# A nanobody against ribonuclease P protein component 2

The surface this nanobody covers is made of short stretches of strand, neighbouring loops and part of a helix, with hydrophobic side chains set among exposed backbone groups. It belongs to ribonuclease P protein component 2 from an unclassified Candidatus Heimdallarchaeota archaeon. All structures and binding effects described here are computed rather than measured, and may be mistaken.

Target sequence: MMVTITRDRYVVISIITKEIGVNVQSIKTKVWHTYQKLYGISGSSSAGLYFEHFDENLQSGIIRCSHDSLPSLLTTLALITRVDDKDVLLYPSYVSGVINKAKKYLSKS

Starting nanobody: QVQLQESGGGLVQAGGSLRLSCAASGYTSGINRVGWYRQAPGKEREFVAAIYVGGATKYADSVKGRFTISRDNAKNTVYLQMNSLKPEDTAVYYCAALGVGYRVGHYWGQGTQVTVSS

This is the structural model for those sequences.
């Protein structure tokens, strides 16, 4: 019997706005809803999306997804242009298979 | 590529004032926001204040009314005016910028020590 090994990817996003930053929960909700709109309930349930280390003050965070869902996540991020009536860009600054590398990208090292 | 250099730290008595400077060099036209963070020994780094490209500012509750962040675009420098300093403000202060030009990312300075004595 073969064991299925799931490969995770960690996408560091920078939330770019001209104004004071947007609510982090609103970002998470927008990403989820946009992903589901594009790829359906089946696609979103297999994506393994999880939101980690979101920092309201840095306006950044990490989105985990499955390896196979990475292109779909990146497309989702690119299609989001407004959150809570503010213009935003959700820029994928860094991608890694290792959570600690993604976390180091956000911090001084 | 953005490089940041903090200055203006030092030793000051409680109730006194200091002004920190964060001078930016390199690709400065892409700076979206600049923030100040501080870290005391054995503690996690915490947010102090930020100024966005559009001019909006944000402050941690612990410093509101005492600290003011400002920007001089001609000098590519962000300032943190710290008044009514308390011993609990003692920390290494770091500036950080979100650069969005050639390479998007967070850029950090080396830090400057602020020590507030009783």

Residues are numbered sequentially along each chain, without an antibody numbering scheme. CDR1, CDR2 and CDR3 are the nanobody's binding loops. Each trial makes its substitutions in the parent sequence, the best design up to that point.

## The flanking loops, CDR2 and CDR3

Trial 1 combines p.Ala56Gly in CDR2 with p.Gly105Arg in CDR3, and the predicted effect is positive. Binder residue 56 gives up its packing against target Ile20 and now only grazes Glu19, while binder Tyr52 gains contact with target Lys18. The new arginine lies against Tyr105 of the target helix, which the glycine hardly reached. A long side chain against an aromatic ring may outweigh the like charge of nearby target Lys108, but neither substitution can be credited alone. Both are carried forward.

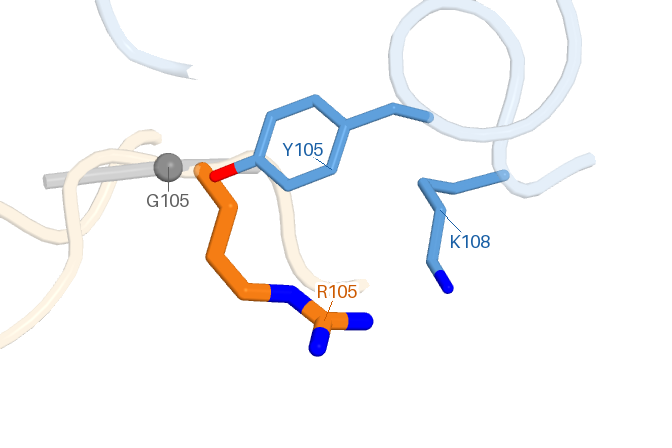
The p.Gly105Arg site beside target Tyr105 and Lys108, with the old residue in gray, the new in orange and the target in blue. Throughout, dashed lines are the polar contacts of just the one model drawn; some don't hold up in repeat predictions, and the text doesn't count them.

Trial 2 pairs p.Val53Ser in CDR2 with p.His106Asn in CDR3, with a strongly negative predicted effect. In the parent sequence, Val53 rests against target Lys18, and His106 both packs against target Leu58 and hydrogen-bonds to its backbone. The replacements offer less nonpolar surface, which may matter, but the variant has no reliable modelled pose from which to read new contacts.

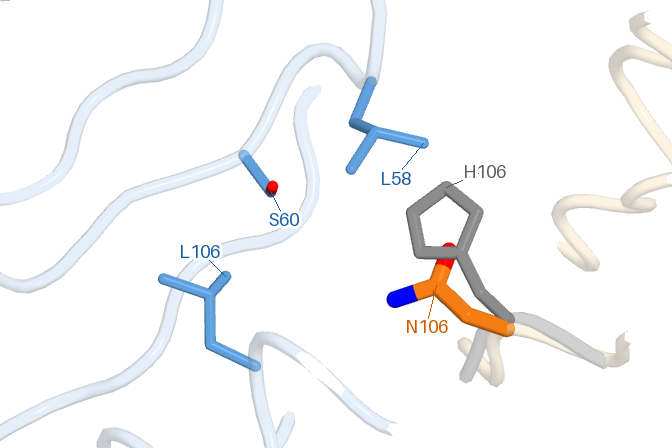
The p.His106Asn variant laid onto the earlier pose, near target Leu58, Ser60 and Leu106.

## The middle of the interface and its surroundings

In trial 3, p.Arg33Ile in CDR1 has a large negative predicted effect. Arg33 hydrogen-bonds to the backbone of target Ile15, Leu58 and Gln59, tying together segments that are far apart in sequence. Isoleucine still packs against Gln59, but its side chain cannot donate hydrogen bonds. Binder Tyr52 also trades target Lys18 for Gln59, and binder Val104 gains target Ile16. Packing appears to be a poor replacement for the arginine's network.

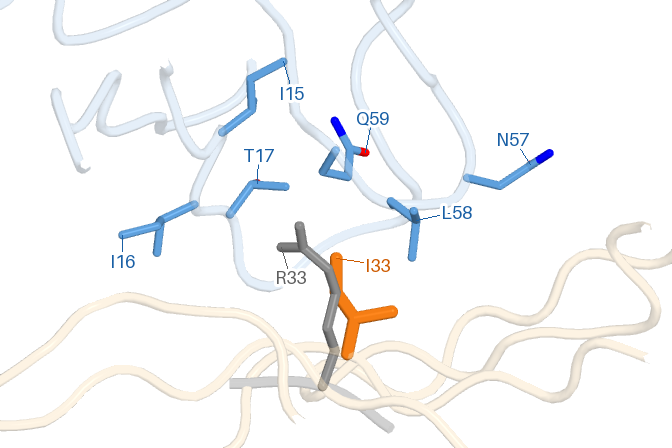
The p.Arg33Ile site among target Ile15, Ile16, Thr17, Asn57, Leu58 and Gln59.

For p.Val100Asp in CDR3, trial 4, the predicted effect is also strongly negative. The valine only brushes target Ile16, and the variant cannot be placed on the target with confidence. So light a contact hardly explains the result, although a carboxylate may be costly to accommodate beside a hydrophobic patch.

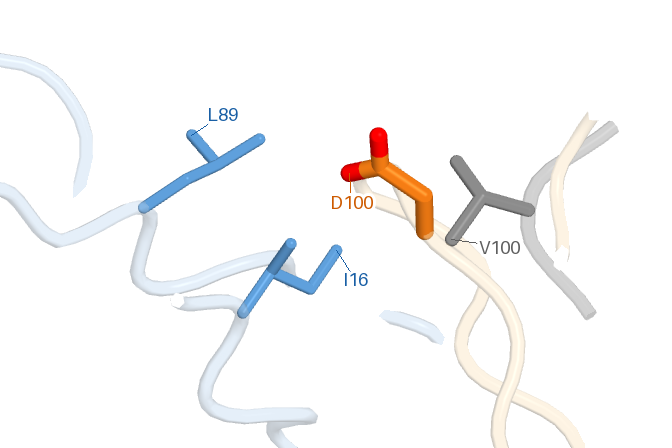
The p.Val100Asp variant laid onto the earlier pose, near target Ile16 and Leu89.

Trial 5 joins p.Asn32Leu in CDR1 to p.His106Asn, and the predicted effect is sharply negative. Binder residue 32 exchanges a hydrogen bond to the backbone of target Thr17 for packing against Ile16. Binder residue 106 leaves target Leu58 for Ser109. Arg33, though unchanged, loses its bonds to the target backbone at Ile15 and Gln59. The disturbance thus spreads beyond the substituted sites, and this trial cannot apportion the blame.

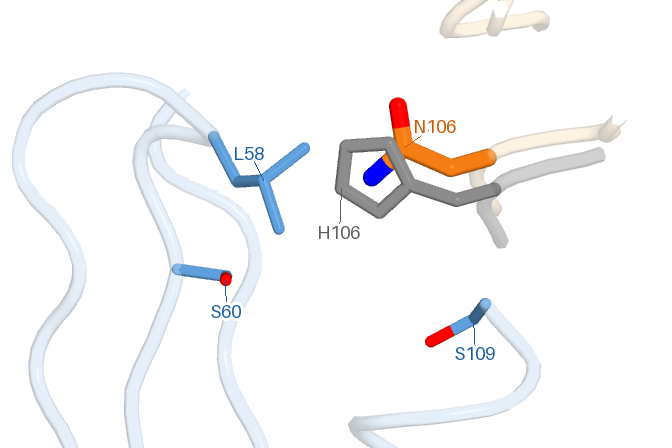
The p.His106Asn site with target Leu58, Ser60 and Ser109.

With p.Lys58Tyr in CDR2 and p.Val104Trp in CDR3, trial 6 gives a large negative predicted effect. In the parent sequence, binder Lys58 hydrogen-bonds to target Asn57. Val104 sits against target Tyr91 and uses its backbone to bond to Ser93 and Tyr105. No dependable pose emerges for the variant. Either aromatic ring might be too bulky for its site.

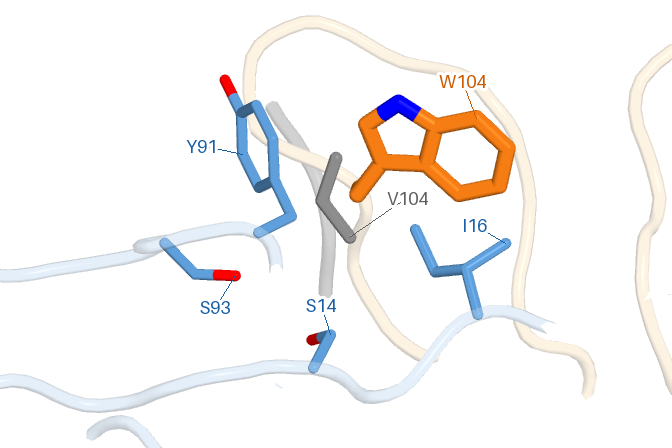
The p.Val104Trp site near target Ser14, Ile16, Tyr91 and Ser93.

Trial 7 introduces p.Gly99Asn in CDR3, and the predicted effect is positive. Neither glycine nor asparagine makes a lasting contact with the target, so contacts do not explain the gain. Replacing a flexible glycine may help the loop hold a suitable shape. Asn99 joins Gly56 and Arg105 in the parent sequence.

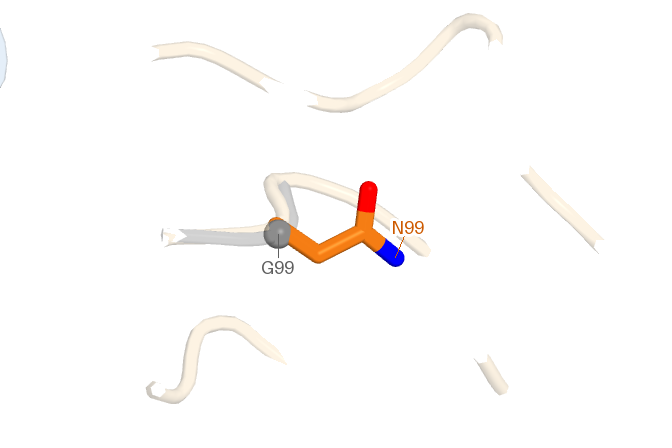
The p.Gly99Asn site, with no target residue close enough to be drawn.

Trial 8 tests p.Arg33Lys with p.Thr57Asn in CDR2; the predicted effect is strongly negative. Binder residue 57 merely skims target Ile20 in either form. Lys33 keeps the positive charge, but bonds to target Gln59 and the backbone of Asn57 in place of the arginine's backbone network. Binder Gly56, which in this parent sequence has a backbone hydrogen bond with target Glu19, loses it, and Val104 loses its bond to target Tyr105. Despite the accompanying substitution, the result agrees with trial 3 in suggesting a need for arginine's broad guanidinium group.

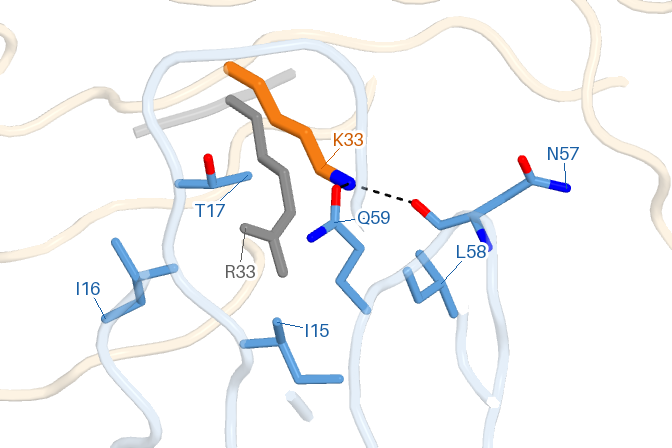
The p.Arg33Lys site among target Ile15, Ile16, Thr17, Asn57, Leu58 and Gln59.

A large negative predicted effect follows p.Val34Thr in CDR1 and p.Arg105Gly in trial 9. Binder residue 34 has no persistent target contact before or after. Restoring glycine at 105 removes the packing against target Tyr105, leaving a faint touch on Ser109, and binder Val104 loses its backbone bond to target Ser93. This fits a useful role for the arginine, although the polar threonine could also unsettle the nanobody itself.

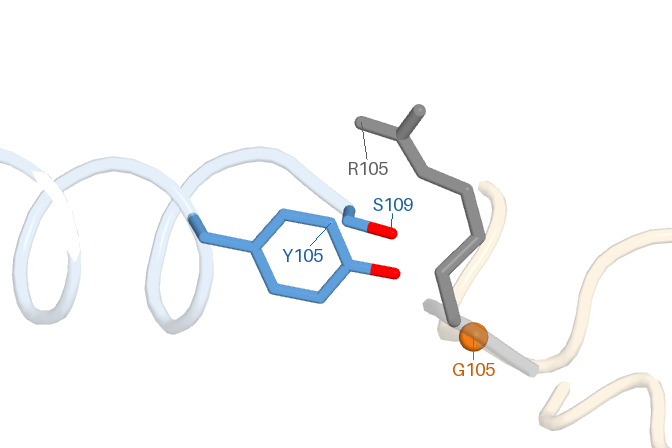
The p.Arg105Gly site with target Tyr105 and Ser109.

## The target strand and loop around Lys18

Trial 10 makes p.Gly54Asp in CDR2, for which the predicted effect is strongly negative. Aspartate keeps the glycine's backbone hydrogen bond with target Lys18 and adds packing against it. However, binder Tyr52 loses contact with that lysine, and Gly56 loses its bond with target Glu19. An acid beside a lysine looks attractive, but here the added side chain seems to disturb the fit between the two loops.

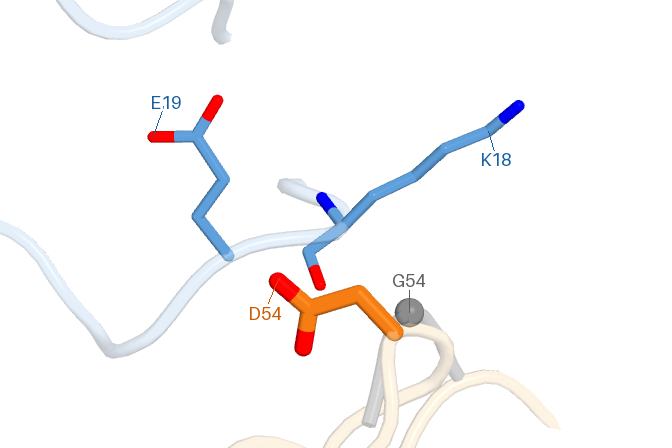
The p.Gly54Asp site beside target Lys18 and Glu19.

In trial 11, p.Tyr52Arg in CDR2 and p.Arg105Asn together have a large negative predicted effect. Tyr52 normally lies along the target from Lys18 to Gly21 and hydrogen-bonds to the Gly21 backbone, while Arg105 covers target Tyr105. The variant's placement is too uncertain to interpret. Losing the broad ring, shortening residue 105, or both could be responsible.

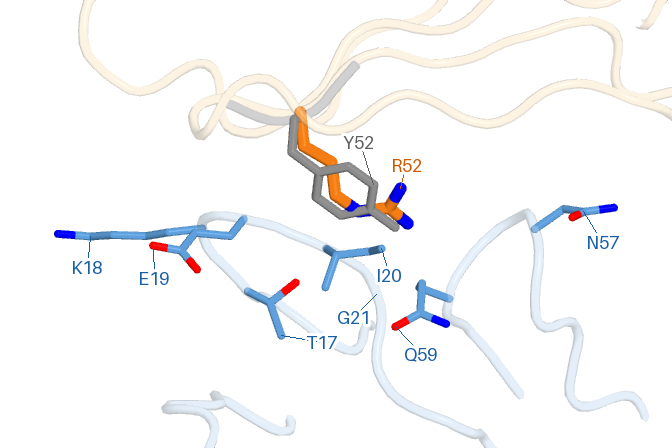
The p.Tyr52Arg site with target Thr17 through Gly21, Asn57 and Gln59.

Trial 12 combines p.Asn32Ile with p.Tyr52Thr, and the predicted effect is heavily negative. Ile32 loses the bond to target Thr17 and only grazes that residue and Ile16. The shorter Thr52 still packs against target Lys18 and Ile20 and bonds to the Lys18 backbone, but no longer reaches Glu19 or Gly21. Binder Arg33 loses its whole backbone network, a plausible cost that cannot be assigned to either substitution alone.

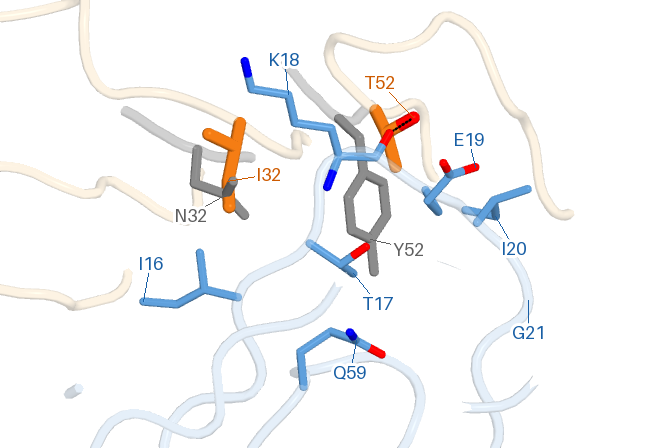
The p.Tyr52Thr and p.Asn32Ile sites with target Ile16 through Gly21 and Gln59.

Trial 13 takes p.Asn32Leu by itself, and its predicted effect is strongly negative. Leucine cannot make the asparagine's bond to target Thr17 and has only glancing contact with Thr17 and Ile16. Binder Arg33 again releases target Ile15 and Gln59, and framework Tyr37 loses its bond to the backbone of target Asn57. Asn32 probably helps position its neighbour, and its replacement could be enough to account for trial 5.

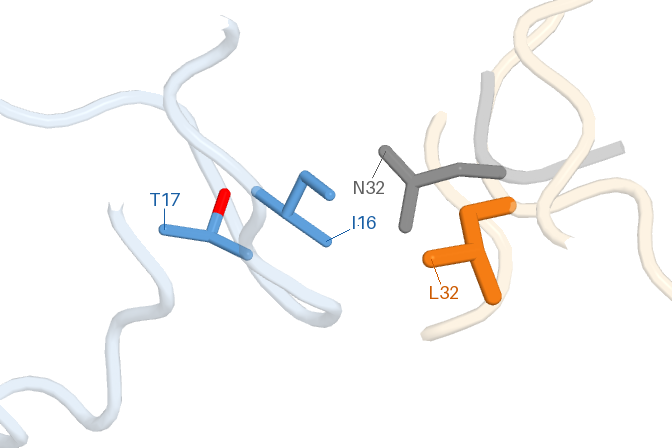
The p.Asn32Leu site beside target Ile16 and Thr17.

For trial 14, p.Thr57Met with p.Val104Tyr, the predicted effect is large and negative. Methionine, like threonine, scarcely meets target Ile20. Tyr104 packs against target Ile16 as well as Tyr91, but its backbone now bonds to Ser14 instead of Ser93 and Tyr105. Taken with trial 6, this suggests that a large ring displaces CDR3, though neither trial isolates position 104.

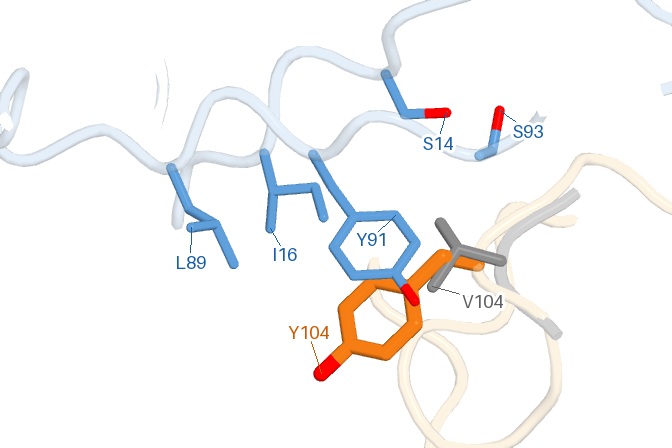
The p.Val104Tyr site with target Ser14, Ile16, Leu89, Tyr91 and Ser93.

The predicted effect of p.Gly56Phe, trial 15, is strongly negative. Phenylalanine packs against target Glu19, but the backbone hydrogen bond to that residue is lost. The starting alanine also lacked this bond, so having no side chain may be what lets the two backbones meet.

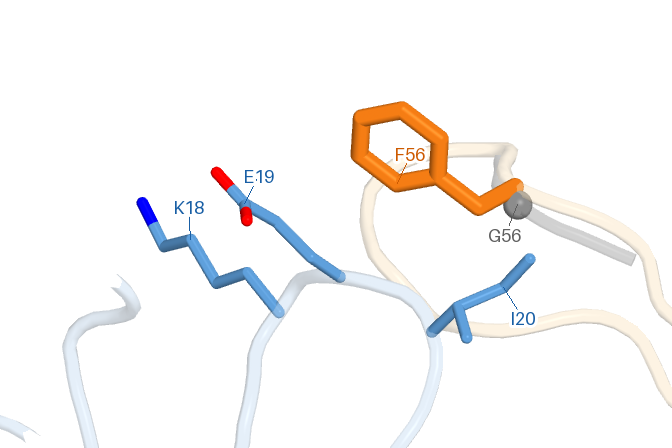
The p.Gly56Phe site beside target Lys18, Glu19 and Ile20.

Trial 16 introduces p.Asn32Tyr, with a large negative predicted effect. The ring packs against target Ile16 and Lys18 but does not reproduce the bond to Thr17. As with leucine, binder Arg33 loses its bonds to target Ile15 and Gln59, and Tyr37 its bond to target Asn57. Every replacement tried at position 32 is accompanied by a disrupted Arg33 network, which suggests that the two residues work as a unit.

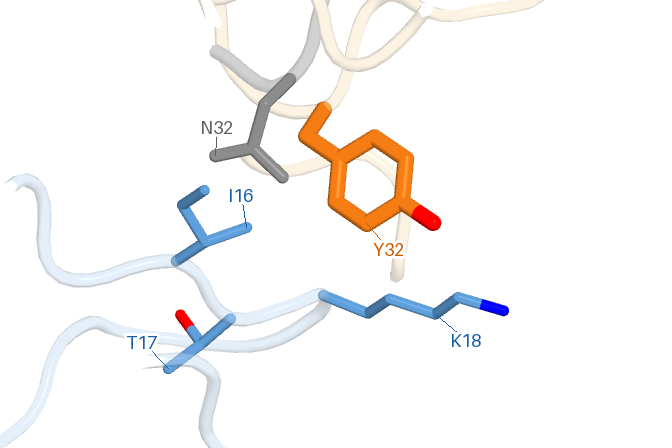
The p.Asn32Tyr site beside target Ile16, Thr17 and Lys18.

## The whole interface

The best design is that of trial 7, carrying p.Ala56Gly, p.Gly99Asn and p.Gly105Arg. Relative to the starting nanobody, the predicted effect is strongly positive, and the interface is modelled with confidence.

Final nanobody: QVQLQESGGGLVQAGGSLRLSCAASGYTSGINRVGWYRQAPGKEREFVAAIYVGGGTKYADSVKGRFTISRDNAKNTVYLQMNSLKPEDTAVYYCAALNVGYRVRHYWGQGTQVTVSS

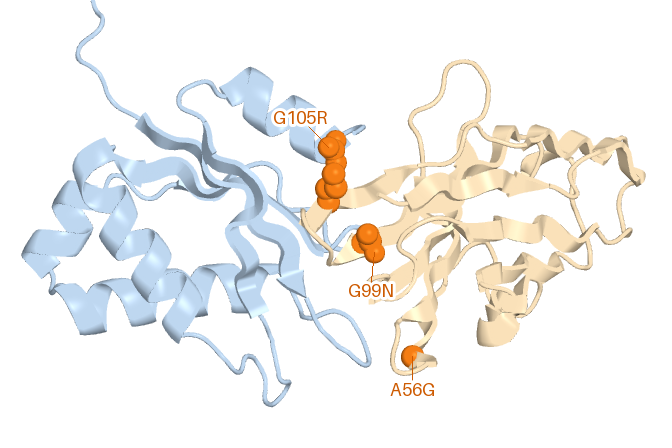
The final complex, with the target in pale blue, the binder in pale orange and the side chains that differ from the start as orange spheres.

The predictions favor a binder that satisfies this target's exposed backbone. In CDR1, that means a small amide at position 32 for target Thr17, and arginine at 33 to bridge target Ile15, Leu58 and Gln59. In CDR2, they favor glycines at 54 and 56 for backbone pairing with target Lys18 and Glu19. Asparagine at 99 is preferred to glycine, perhaps for the shape of CDR3.

Evidence from paired substitutions is less certain, but supports binder Tyr52 and Val53 along the Lys18 loop, and binder Lys58 at target Asn57. It also supports a compact Val104 against target Tyr91, a long Arg105 against target Tyr105, and His106 against target Leu58. Framework Tyr37, Phe47 and Trp108 add aromatic packing around target Asn57 and Leu58, but remain untested.

The predictions disfavor an acid at binder position 100, side chains on the CDR2 glycines, and bulk that displaces backbone hydrogen bonds. Extra packing against target Ile16 is a poor guide, since it appears in many variants predicted to bind much less well.